# Editing a minibinder against an ASCH domain protein

The target, an ASCH domain-containing protein from Lactobacillaceae: MNKKIIKAYWDKFLENKSPREDYPIGDITIFGGDPQTLAELVDNNTKTATTSAYDLYTETDYMPTVGDYNIILDANELPVCITKTLVTEVVPFNLVSAEHAYHEGEGDRSLKYWREVHEDFFTKEYAEAGKKFTEDMPCLCEVFVKAYDEANGDI

The starting 69-residue minibinder: MTKKSEKTGESYAEKMAKLELIVEIKLEQFGNNIDKLIEEFEYLVKEENHPKLKRTYKRMLKEAKELKQ

Co-folded model of the target and the binder:
């Protein structure tokens, strides 16, 4: 991770902001699976939601927090855009909605596709932690909006 | 899908480097007043009922105290 590049990107974001408003830093995120494609989907406003395995959060993981501004990295760990977290909710895997799957923006945006991809992904993640994926595993569902990219500035 | 797996994405060291940078940026947002940042994290640790978020705040508190040294 190149801290100087990421820090400079954050500082650039703040240059255009009102000093009277708070812009709390959230997470510095690289997506699992296909991080390049997923970062591009966020950057083009196709992806406005994401899902993570709530049980697998450790003390080194930043927990998504409403109101935080997150730096999205691409596959090369270079900043692509900044998002603002709008909603967080813990939902069992088998109860994740078609609306949430649509806003994740992956594939054909169907719930069927979402379940196939995420079951595969979480099965691997749980196995790495010595655990088994189950249909009722708690999903941390996050909704966000792009707040900044360098080409367009503030959105 | 996102970011909570260890082996497909990030090592412990990479996760720690991110957390350290987040704490450094928060310090700047507190006017580079390390004591004020520590007080804030102590408050968050005390008041947070969410077990996993409390754990993250405890780690951030530890990182802030190390910066003070």
């Amino acid at each position: 991770m190149n801290k100087k590049i990421i820090k400079a990107y954050w500082d650039k974001f703040l240059e255009n902001k009102s000093p009277r408003e708070d812009y709390p830093i959230g997470d510095i995120t690289i997506f699992g699976g296909d991080p390049q494609t997923l970062a591009e989907l966020v950057d083009n406003n196709t992806k406005t939601a994401t899902t993570s395995a709530y049980d697998l959060y450790t003390e080194t993981d930043y927990m998504p927090t409403v109101g935080d501004y997150n730096i999205i990295l691409d596959a090369n760990e270079l900043p692509v855009c900044i998002t603002k977290t709008l909603v967080t909710e813990v939902v069992p895997f088998n109860l994740v909605s078609a609306e949430h799957a649509y806003h994740e923006g992956e594939g054909d945006r169907s719930l069927k596709y979402w379940r196939e991809v995420h079951e595969d992904f979480f099965t691997k993640e749980y196995a790495e932690a010595g655990k088994k994926f189950t249909e009722d595993m708690p999903c941390l569902c996050e909704v966000f909006v792009k707040a900044y990219d360098e080409a367009n500035g503030d959105i | 899908m996102t970011k909570k797996s260890e082996k497909t994405g990030e090592s412990y060291a990479e996760k720690m480097a991110k957390l350290e940078l987040i704490v450094e940026i928060k310090l700047e947002q507190f006017g580079n007043n390390i004591d004020k940042l520590i007080e804030e994290f102590e408050y968050l640790v005390k008041e947070e009922n969410h077990p996993k978020l409390k754990r993250t705040y405890k780690r951030m508190l530890k990182e802030a105290k190390e910066l003070k040294q």

The binder began with its N-terminal loop beside target G32, T50–S52 and F121. Its first helix crossed target K3, I6, K7, W10, I25 and I28, and its third lay along target Y54–M63, a largely acidic, aromatic stretch.

All structures and effects here were computed by a prediction model, not measured. Each variant was compared with the parent, the best design up to that point. Edited residues always belong to the binder.

## 1. K3->N + K15->G + K26->R

Loop residue K3 formed salt bridges with target D27 and E142. In helix 1, K15 paired with target D61, and K26 hydrogen-bonded to target I25's backbone.

Predicted affinity fell. R26 gained a salt bridge to target D68, but N3 only touched target F121 and G15 barely reached the surface. The lost charge pairs, or a helix loosened by glycine, may have outweighed the gain.

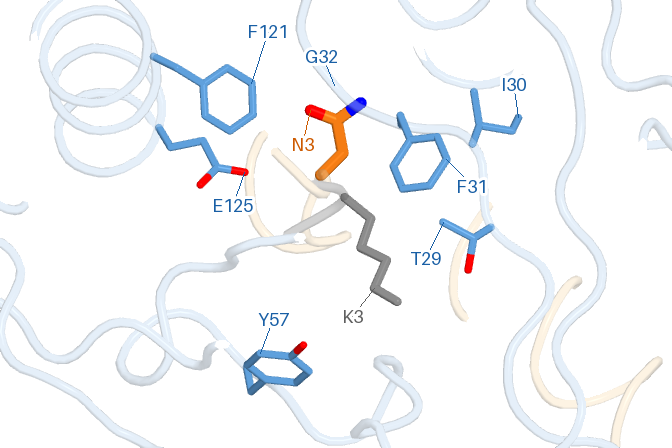
K3->N near target F31 and F121, with the old side chain gray, the new one orange and target residues blue. The close-ups each come from a single predicted structure, whose polar contacts are dashed; the text follows the consensus of the predictions, so the two can differ.

## 2. E6->D + I25->M

E6, in the loop, grazed target L56 and E125, while I25 in helix 1 nestled against target K7, W10 and I25.

Predicted affinity hardly moved, and the parent stayed. D6 remained peripheral, and M25 kept all three partners, suggesting that flexible methionine could fit this hydrophobic patch.

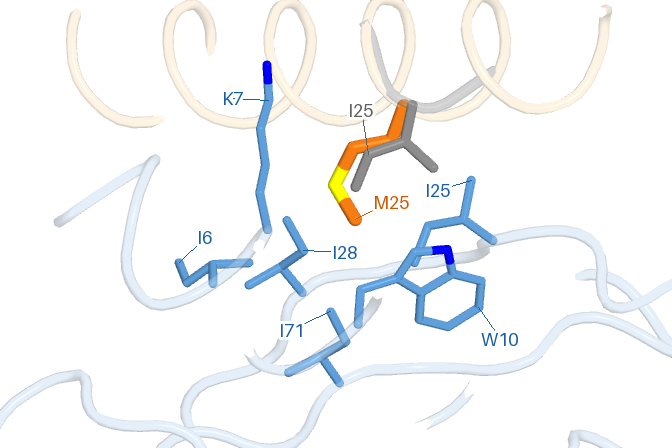
I25->M among target K7, W10 and I25.

## 3. K4->R + E20->M + Q29->N

K4 paired with target D61 and E20 with target K3. Q29, late in helix 1, hydrogen-bonded to target Y23's backbone.

These edits left predicted affinity about level and were not kept. R4 switched to target E125, M20 found no lasting partner, and N29 retained the backbone bond while adding one to target W10. Gains and losses may have cancelled.

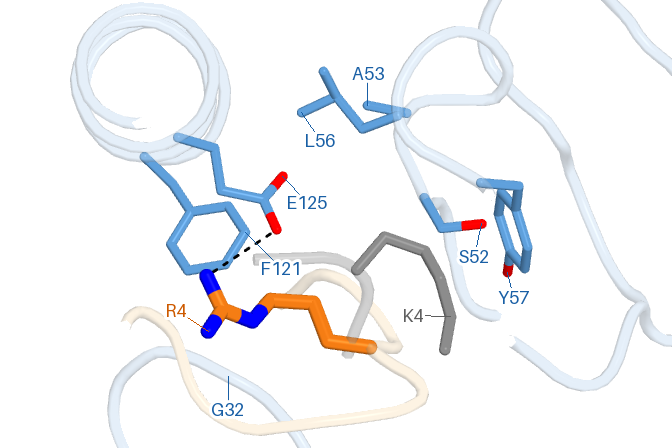
K4->R near target Y57 and E125.

## 4. K52->H + L53->F

In helix 3, K52 lay against target Y54, D55 and M63, and L53 touched target M63.

Predicted affinity rose, making this the new parent. H52 hydrogen-bonded to target Y57's backbone, while F53 reached target Y54, Y57 and M63. Rings plausibly suited this tyrosine-rich surface, though neither edit was tested alone.

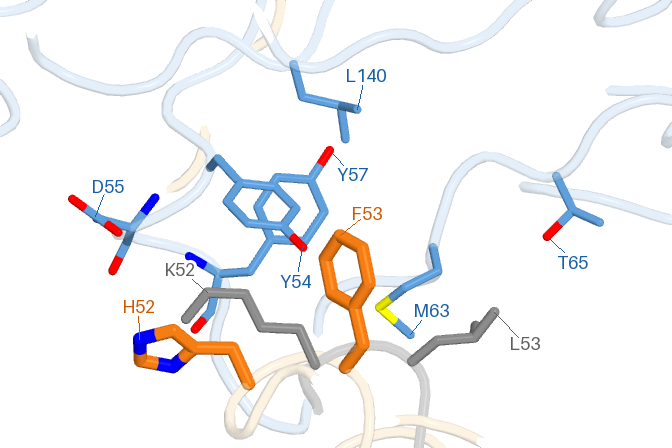
K52->H + L53->F beside target Y54, Y57 and M63.

## 5. K7->R + E24->N + I25->Q

Binder K7 had no stable partner, and E24 only brushed target K3. I25 occupied the patch beside target W10.

Predicted affinity dropped sharply, and the model could not place the binder confidently. Putting polar glutamine into a hydrophobic contact was the likeliest cause, although the other edits may have contributed.

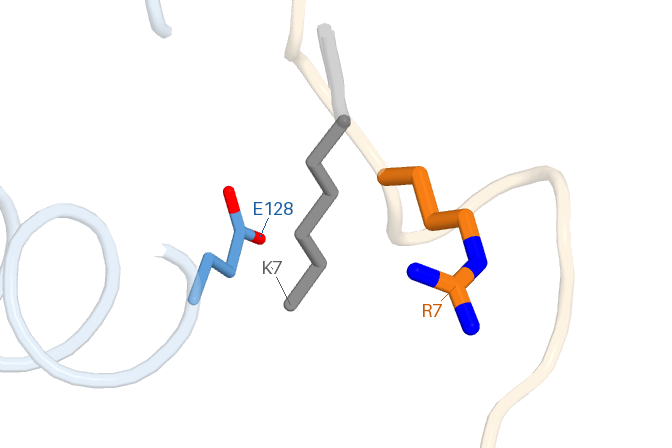
K7->R near target E128, with the variant overlaid on the parent's pose.

## 6. K4->E + K18->G + L19->I

K4 had no steady contact in this parent. In helix 1, K18 lay across target M1, I28 and I30 and bonded to the I28 backbone, while L19 touched target Y62.

The combination was expected to reduce affinity. E4 stayed unpaired, I19 shifted to target T60, and G18 made only faint contact. Losing lysine's long, partly hydrophobic side chain probably mattered.

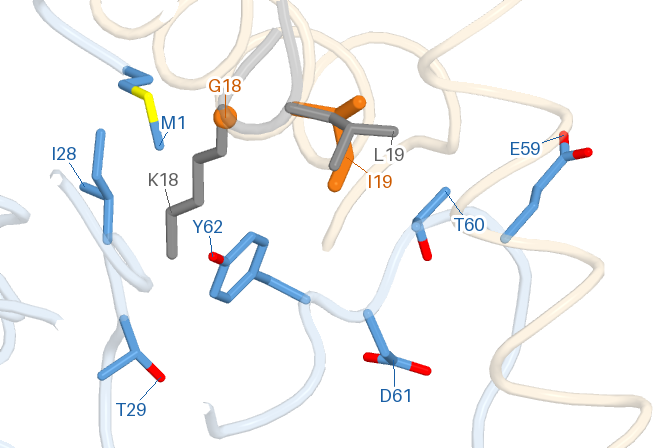
K18->G + L19->I near target I28, T60 and Y62.

## 7. T56->I

T56, in helix 3, hydrogen-bonded to the backbone of target T58, E59 and D61.

With this single edit, predicted affinity declined. I56 still touched those residues but made none of the bonds. A bulkier nonpolar group probably sat poorly against the loop's polar backbone.

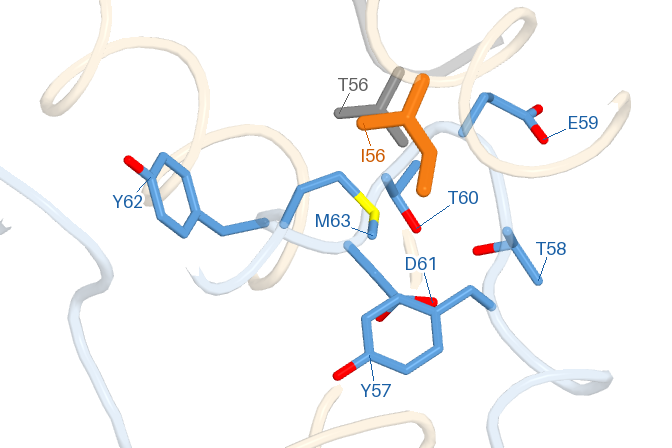
T56->I against the target loop from Y57 to M63.

## 8. M16->E + Q29->M + H52->W

M16 rested on target T60. Q29 bonded to the backbone of target Y23 and I25, and H52 to that of target Y57.

Predicted affinity fell steeply, and the binder shifted position. E16 scarcely reached target T60. M29 met target W10 and L14, and W52 met target Y54 and M63, both without their predecessors' hydrogen bonds. Those losses, or acidic E16 beside an acidic loop, could have been responsible.

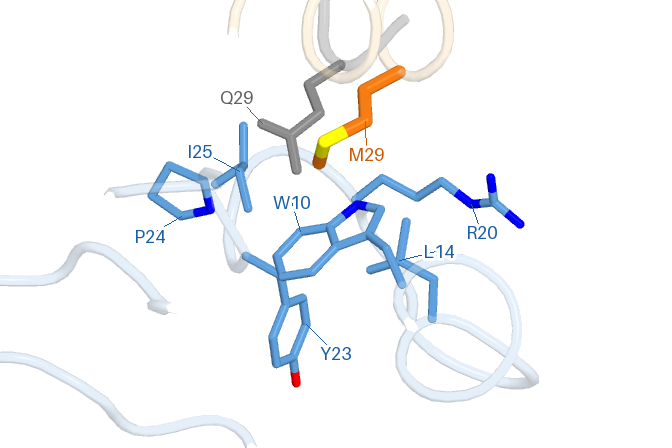
Q29->M near target W10, L14 and Y23.

## 9. M1->P + H50->N + T56->A

Binder M1 only skimmed target L38, E106 and V117 in this parent. H50, just before helix 3, touched target Y54, and T56 held its backbone bonds.

Together the edits were expected to enhance affinity, and all were carried forward. P1 settled against target H118 and F121 and made a backbone hydrogen bond with target G32. N50 bonded to target Y54, while A56 made little contact.

Rigid proline may have ordered the loop, which also gained contacts with target K124, E125 and E128, but the credit was shared. Threonine's bonds at 56 were evidently dispensable here, so isoleucine's earlier problem may have been bulk.

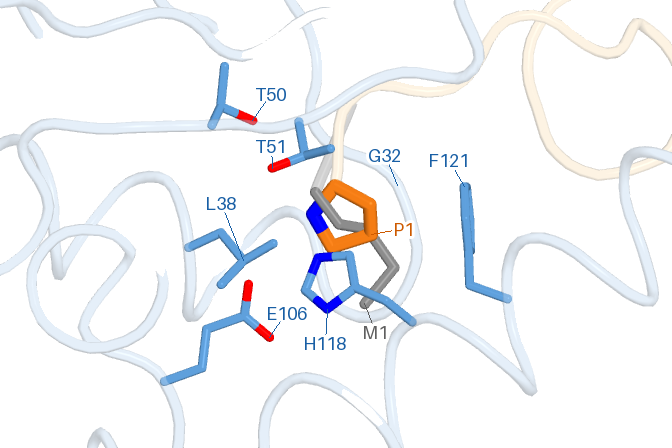
M1->P beside target G32, H118 and F121.

## 10. L21->N

L21, midway along helix 1, sat among target K3, I6, K7 and I28.

This edit alone caused a large fall in predicted affinity, leaving no reliable pose. Small, polar asparagine presumably could not replace leucine against two isoleucines and the hydrocarbon stems of two lysines.

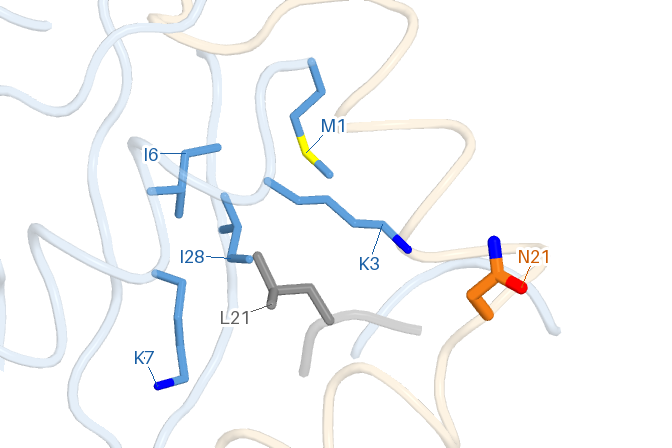
L21->N among target K3, I6, K7 and I28, overlaid on the parent's pose.

## 11. A17->V + L21->I + R59->E

A17 grazed target M1 and K3, and L21 filled its hydrophobic site. R59, in helix 3, formed a salt bridge with target E59.

Predicted affinity was much lower. V17 and I21 both touched target M1, with I21 keeping most of leucine's partners. Charge reversal at 59 replaced the salt bridge with two neighboring acids, a likely cost, though two beta-branched residues may also have strained helix 1.

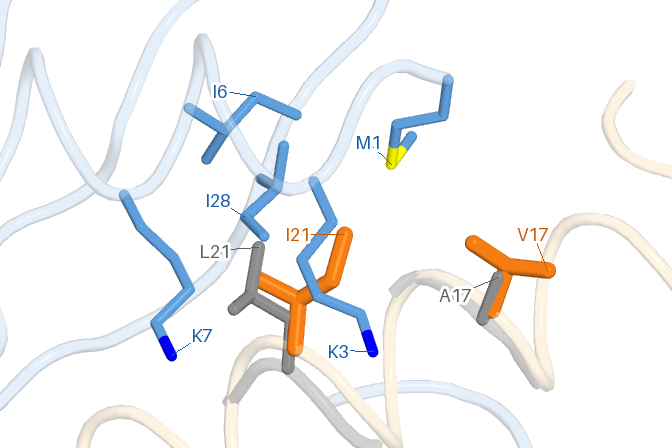
L21->I + A17->V near target M1, I6 and I28.

## 12. E28->D + R55->G

E28 in helix 1 paired with target K7, close to the like-charged target D11. R55 in helix 3 bonded to target Y57's backbone and leaned on target E59.

The pair was expected to reduce affinity greatly. D28 preserved its salt bridge, whereas G55 lost the hydrogen bond and nearly all contact. That pointed toward the glycine, which might also have destabilized the helix.

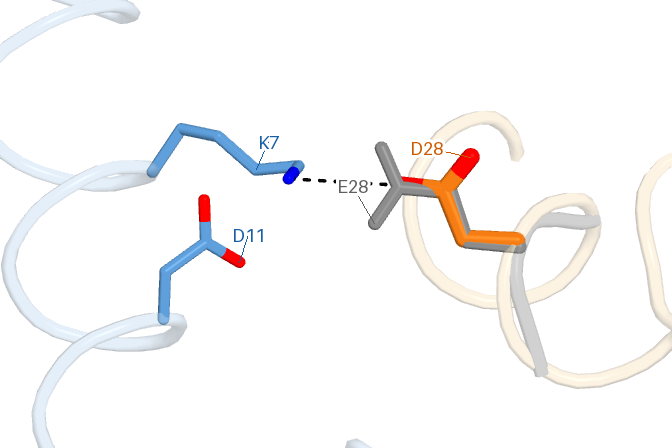
E28->D near target K7 and D11.

## 13. I22->G + R59->K

I22, in helix 1, fitted against target D27, I28 and Y62, while R59 paired with target E59.

Predicted affinity plunged, with no trustworthy placement of the binder. Glycine probably left a gap in the hydrophobic interface. Lysine kept the charge at 59, but its shorter reach could have contributed.

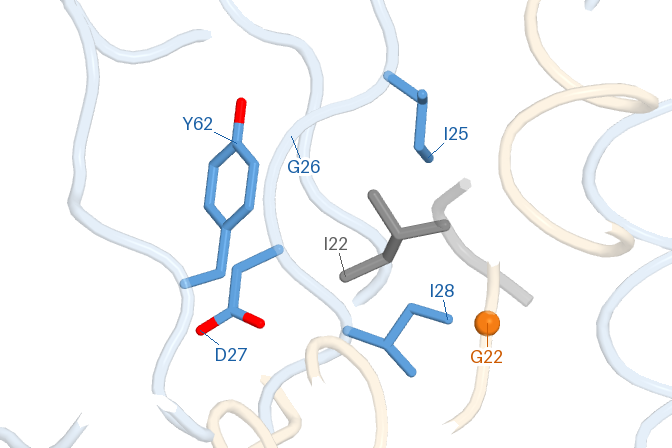
I22->G near target I28 and Y62, overlaid on the parent's pose.

## 14. P1->N + I25->L

P1 lay against target G32, H118 and F121, and binder I25 against target K7, W10 and I25.

Predicted affinity went down. L25 kept the same partners. N1 made backbone hydrogen bonds to target T50, E106 and H118, but proline's contacts with the rings vanished, as did T2's backbone bond with target T51. The altered loop seemed the likelier cause.

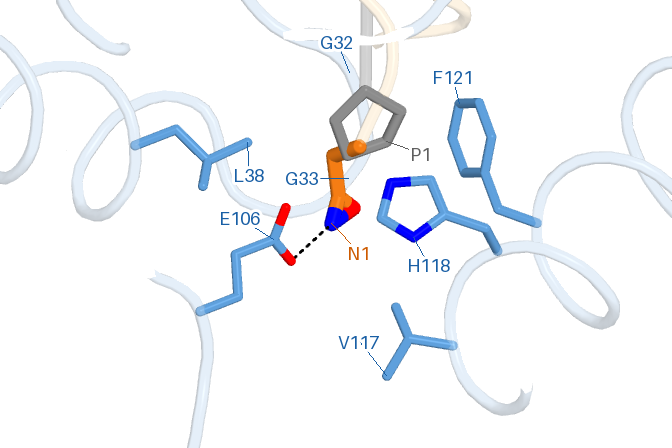
P1->N near target G32, E106 and H118.

## 15. K3->I + Q29->F + H52->Y

Binder K3 now lay along target I30, F31 and G32, without its original salt bridges. Q29 bonded to the backbone of target Y23 and I25, and H52 touched target Y54 and M63.

A large drop in predicted affinity followed. I3 kept lysine's neighbors, F29 met target D22–P24 without hydrogen bonds, and Y52 moved to target D55. As in variant 8, a nonpolar residue at 29 and a larger ring at 52 accompanied the loss.

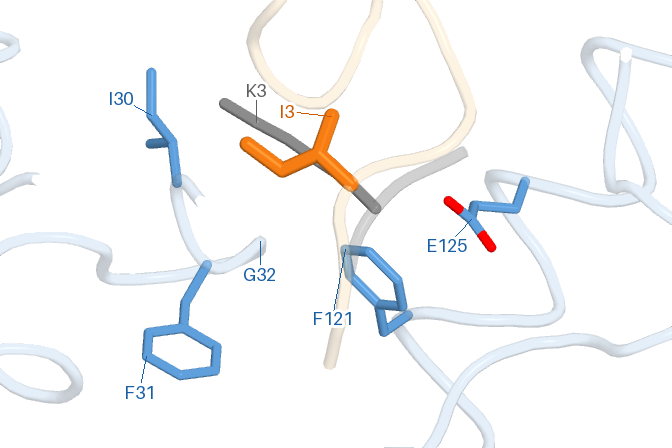
K3->I beside target I30, F31 and G32.

## 16. K3->I

Here only binder K3, alongside target I30–G32, was changed.

Predicted affinity rose, and this became the parent. I3 rested on target F31 and G32, and T8 gained contact with target E125. With no salt bridge left to lose, a compact hydrophobic side chain probably suited this spot better. The previous loss therefore likely came from Q29->F, H52->Y or both.

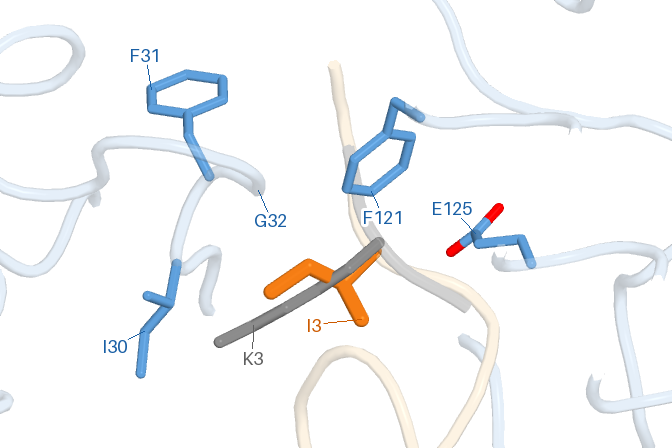
K3->I near target F31, G32 and F121.

## 17. M16->F + R59->I

M16 touched target T60, and R59 held its salt bridge with target E59.

These edits were expected to reduce affinity substantially. F16 made only glancing contact, and I59 remained beside target E59 without a charge to offer it. Either loss could have weakened the hold on the acidic loop.

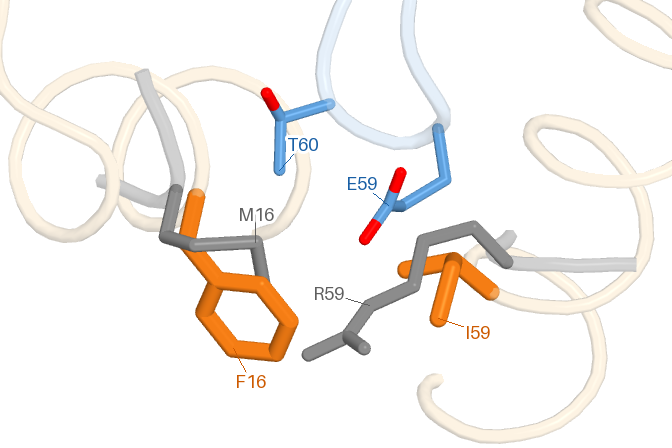
R59->I + M16->F beside target E59 and T60.

## 18. K15->Y + R59->K

K15 lay on target T60 and paired with target D61, next to the pairing of R59 with target E59.

Predicted affinity fell heavily, and the model settled on no dependable pose. Tyrosine could not supply K15's charge, and lysine may have been an imperfect substitute for arginine. Every replacement of R59 had accompanied a large loss, though never as the only edit.

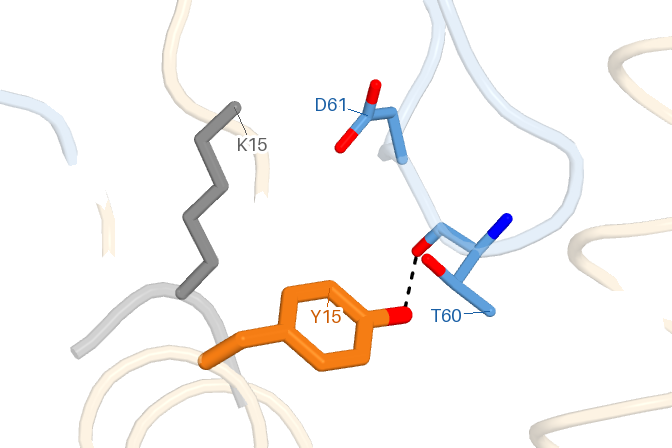
K15->Y near target T60 and D61, overlaid on the parent's pose.

## 19. I25->F

Binder I25 still sat against target K7, W10 and I25.

Predicted affinity dropped markedly. F25 kept those partners and added target I6, so its own contacts did not explain the loss. A rigid ring may have been too bulky where methionine had fitted, and the distant T8 lost touch with target K124 and E125.

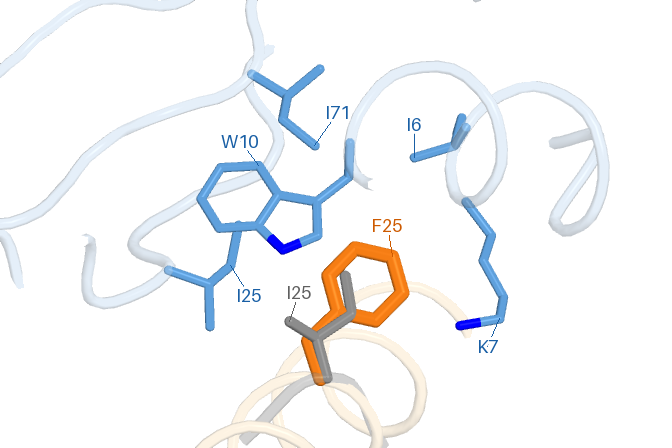
I25->F among target I6, K7, W10 and I25.

## The best design

Variant 16 was the best overall: PTIKSEKTGESYAEKMAKLELIVEIKLEQFGNNIDKLIEEFEYLVKEENNPHFKRAYKRMLKEAKELKQ

It carried M1->P + K3->I + H50->N + K52->H + L53->F + T56->A. Its predicted affinity was far above that of the start, and its modelled interface was confident.

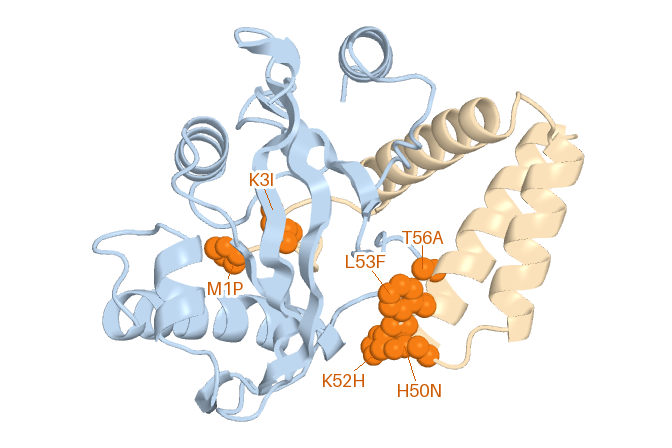
The final complex, with the target pale blue, the binder pale orange and side chains that differ from the start as orange spheres.

## What this target wants

The predictions favored a closely fitted hydrophobic core on binder helix 1, with L21, I22 and I25 against target I6, W10, I28 and Y62. Single edits argued against a small polar residue at 21 and a large ring at 25. In the N-terminal loop, they favored isoleucine at 3 beside target F31 and, less certainly, proline at 1 beside target H118 and F121.

Around that core, evidence from combined edits favored K15 and R59 facing target D61 and E59, long basic side chains at 18 and 55, and an amide at 29 to bond with the target backbone. Near target Y54 and M63, the preferred set was N50, H52 and F53, with a small residue at 56.

The predictions discouraged glycine at helical contact positions, nonpolar residues at 29, rings larger than histidine at 52, isoleucine at 56, and giving up the positive charges that face the target's acidic loop.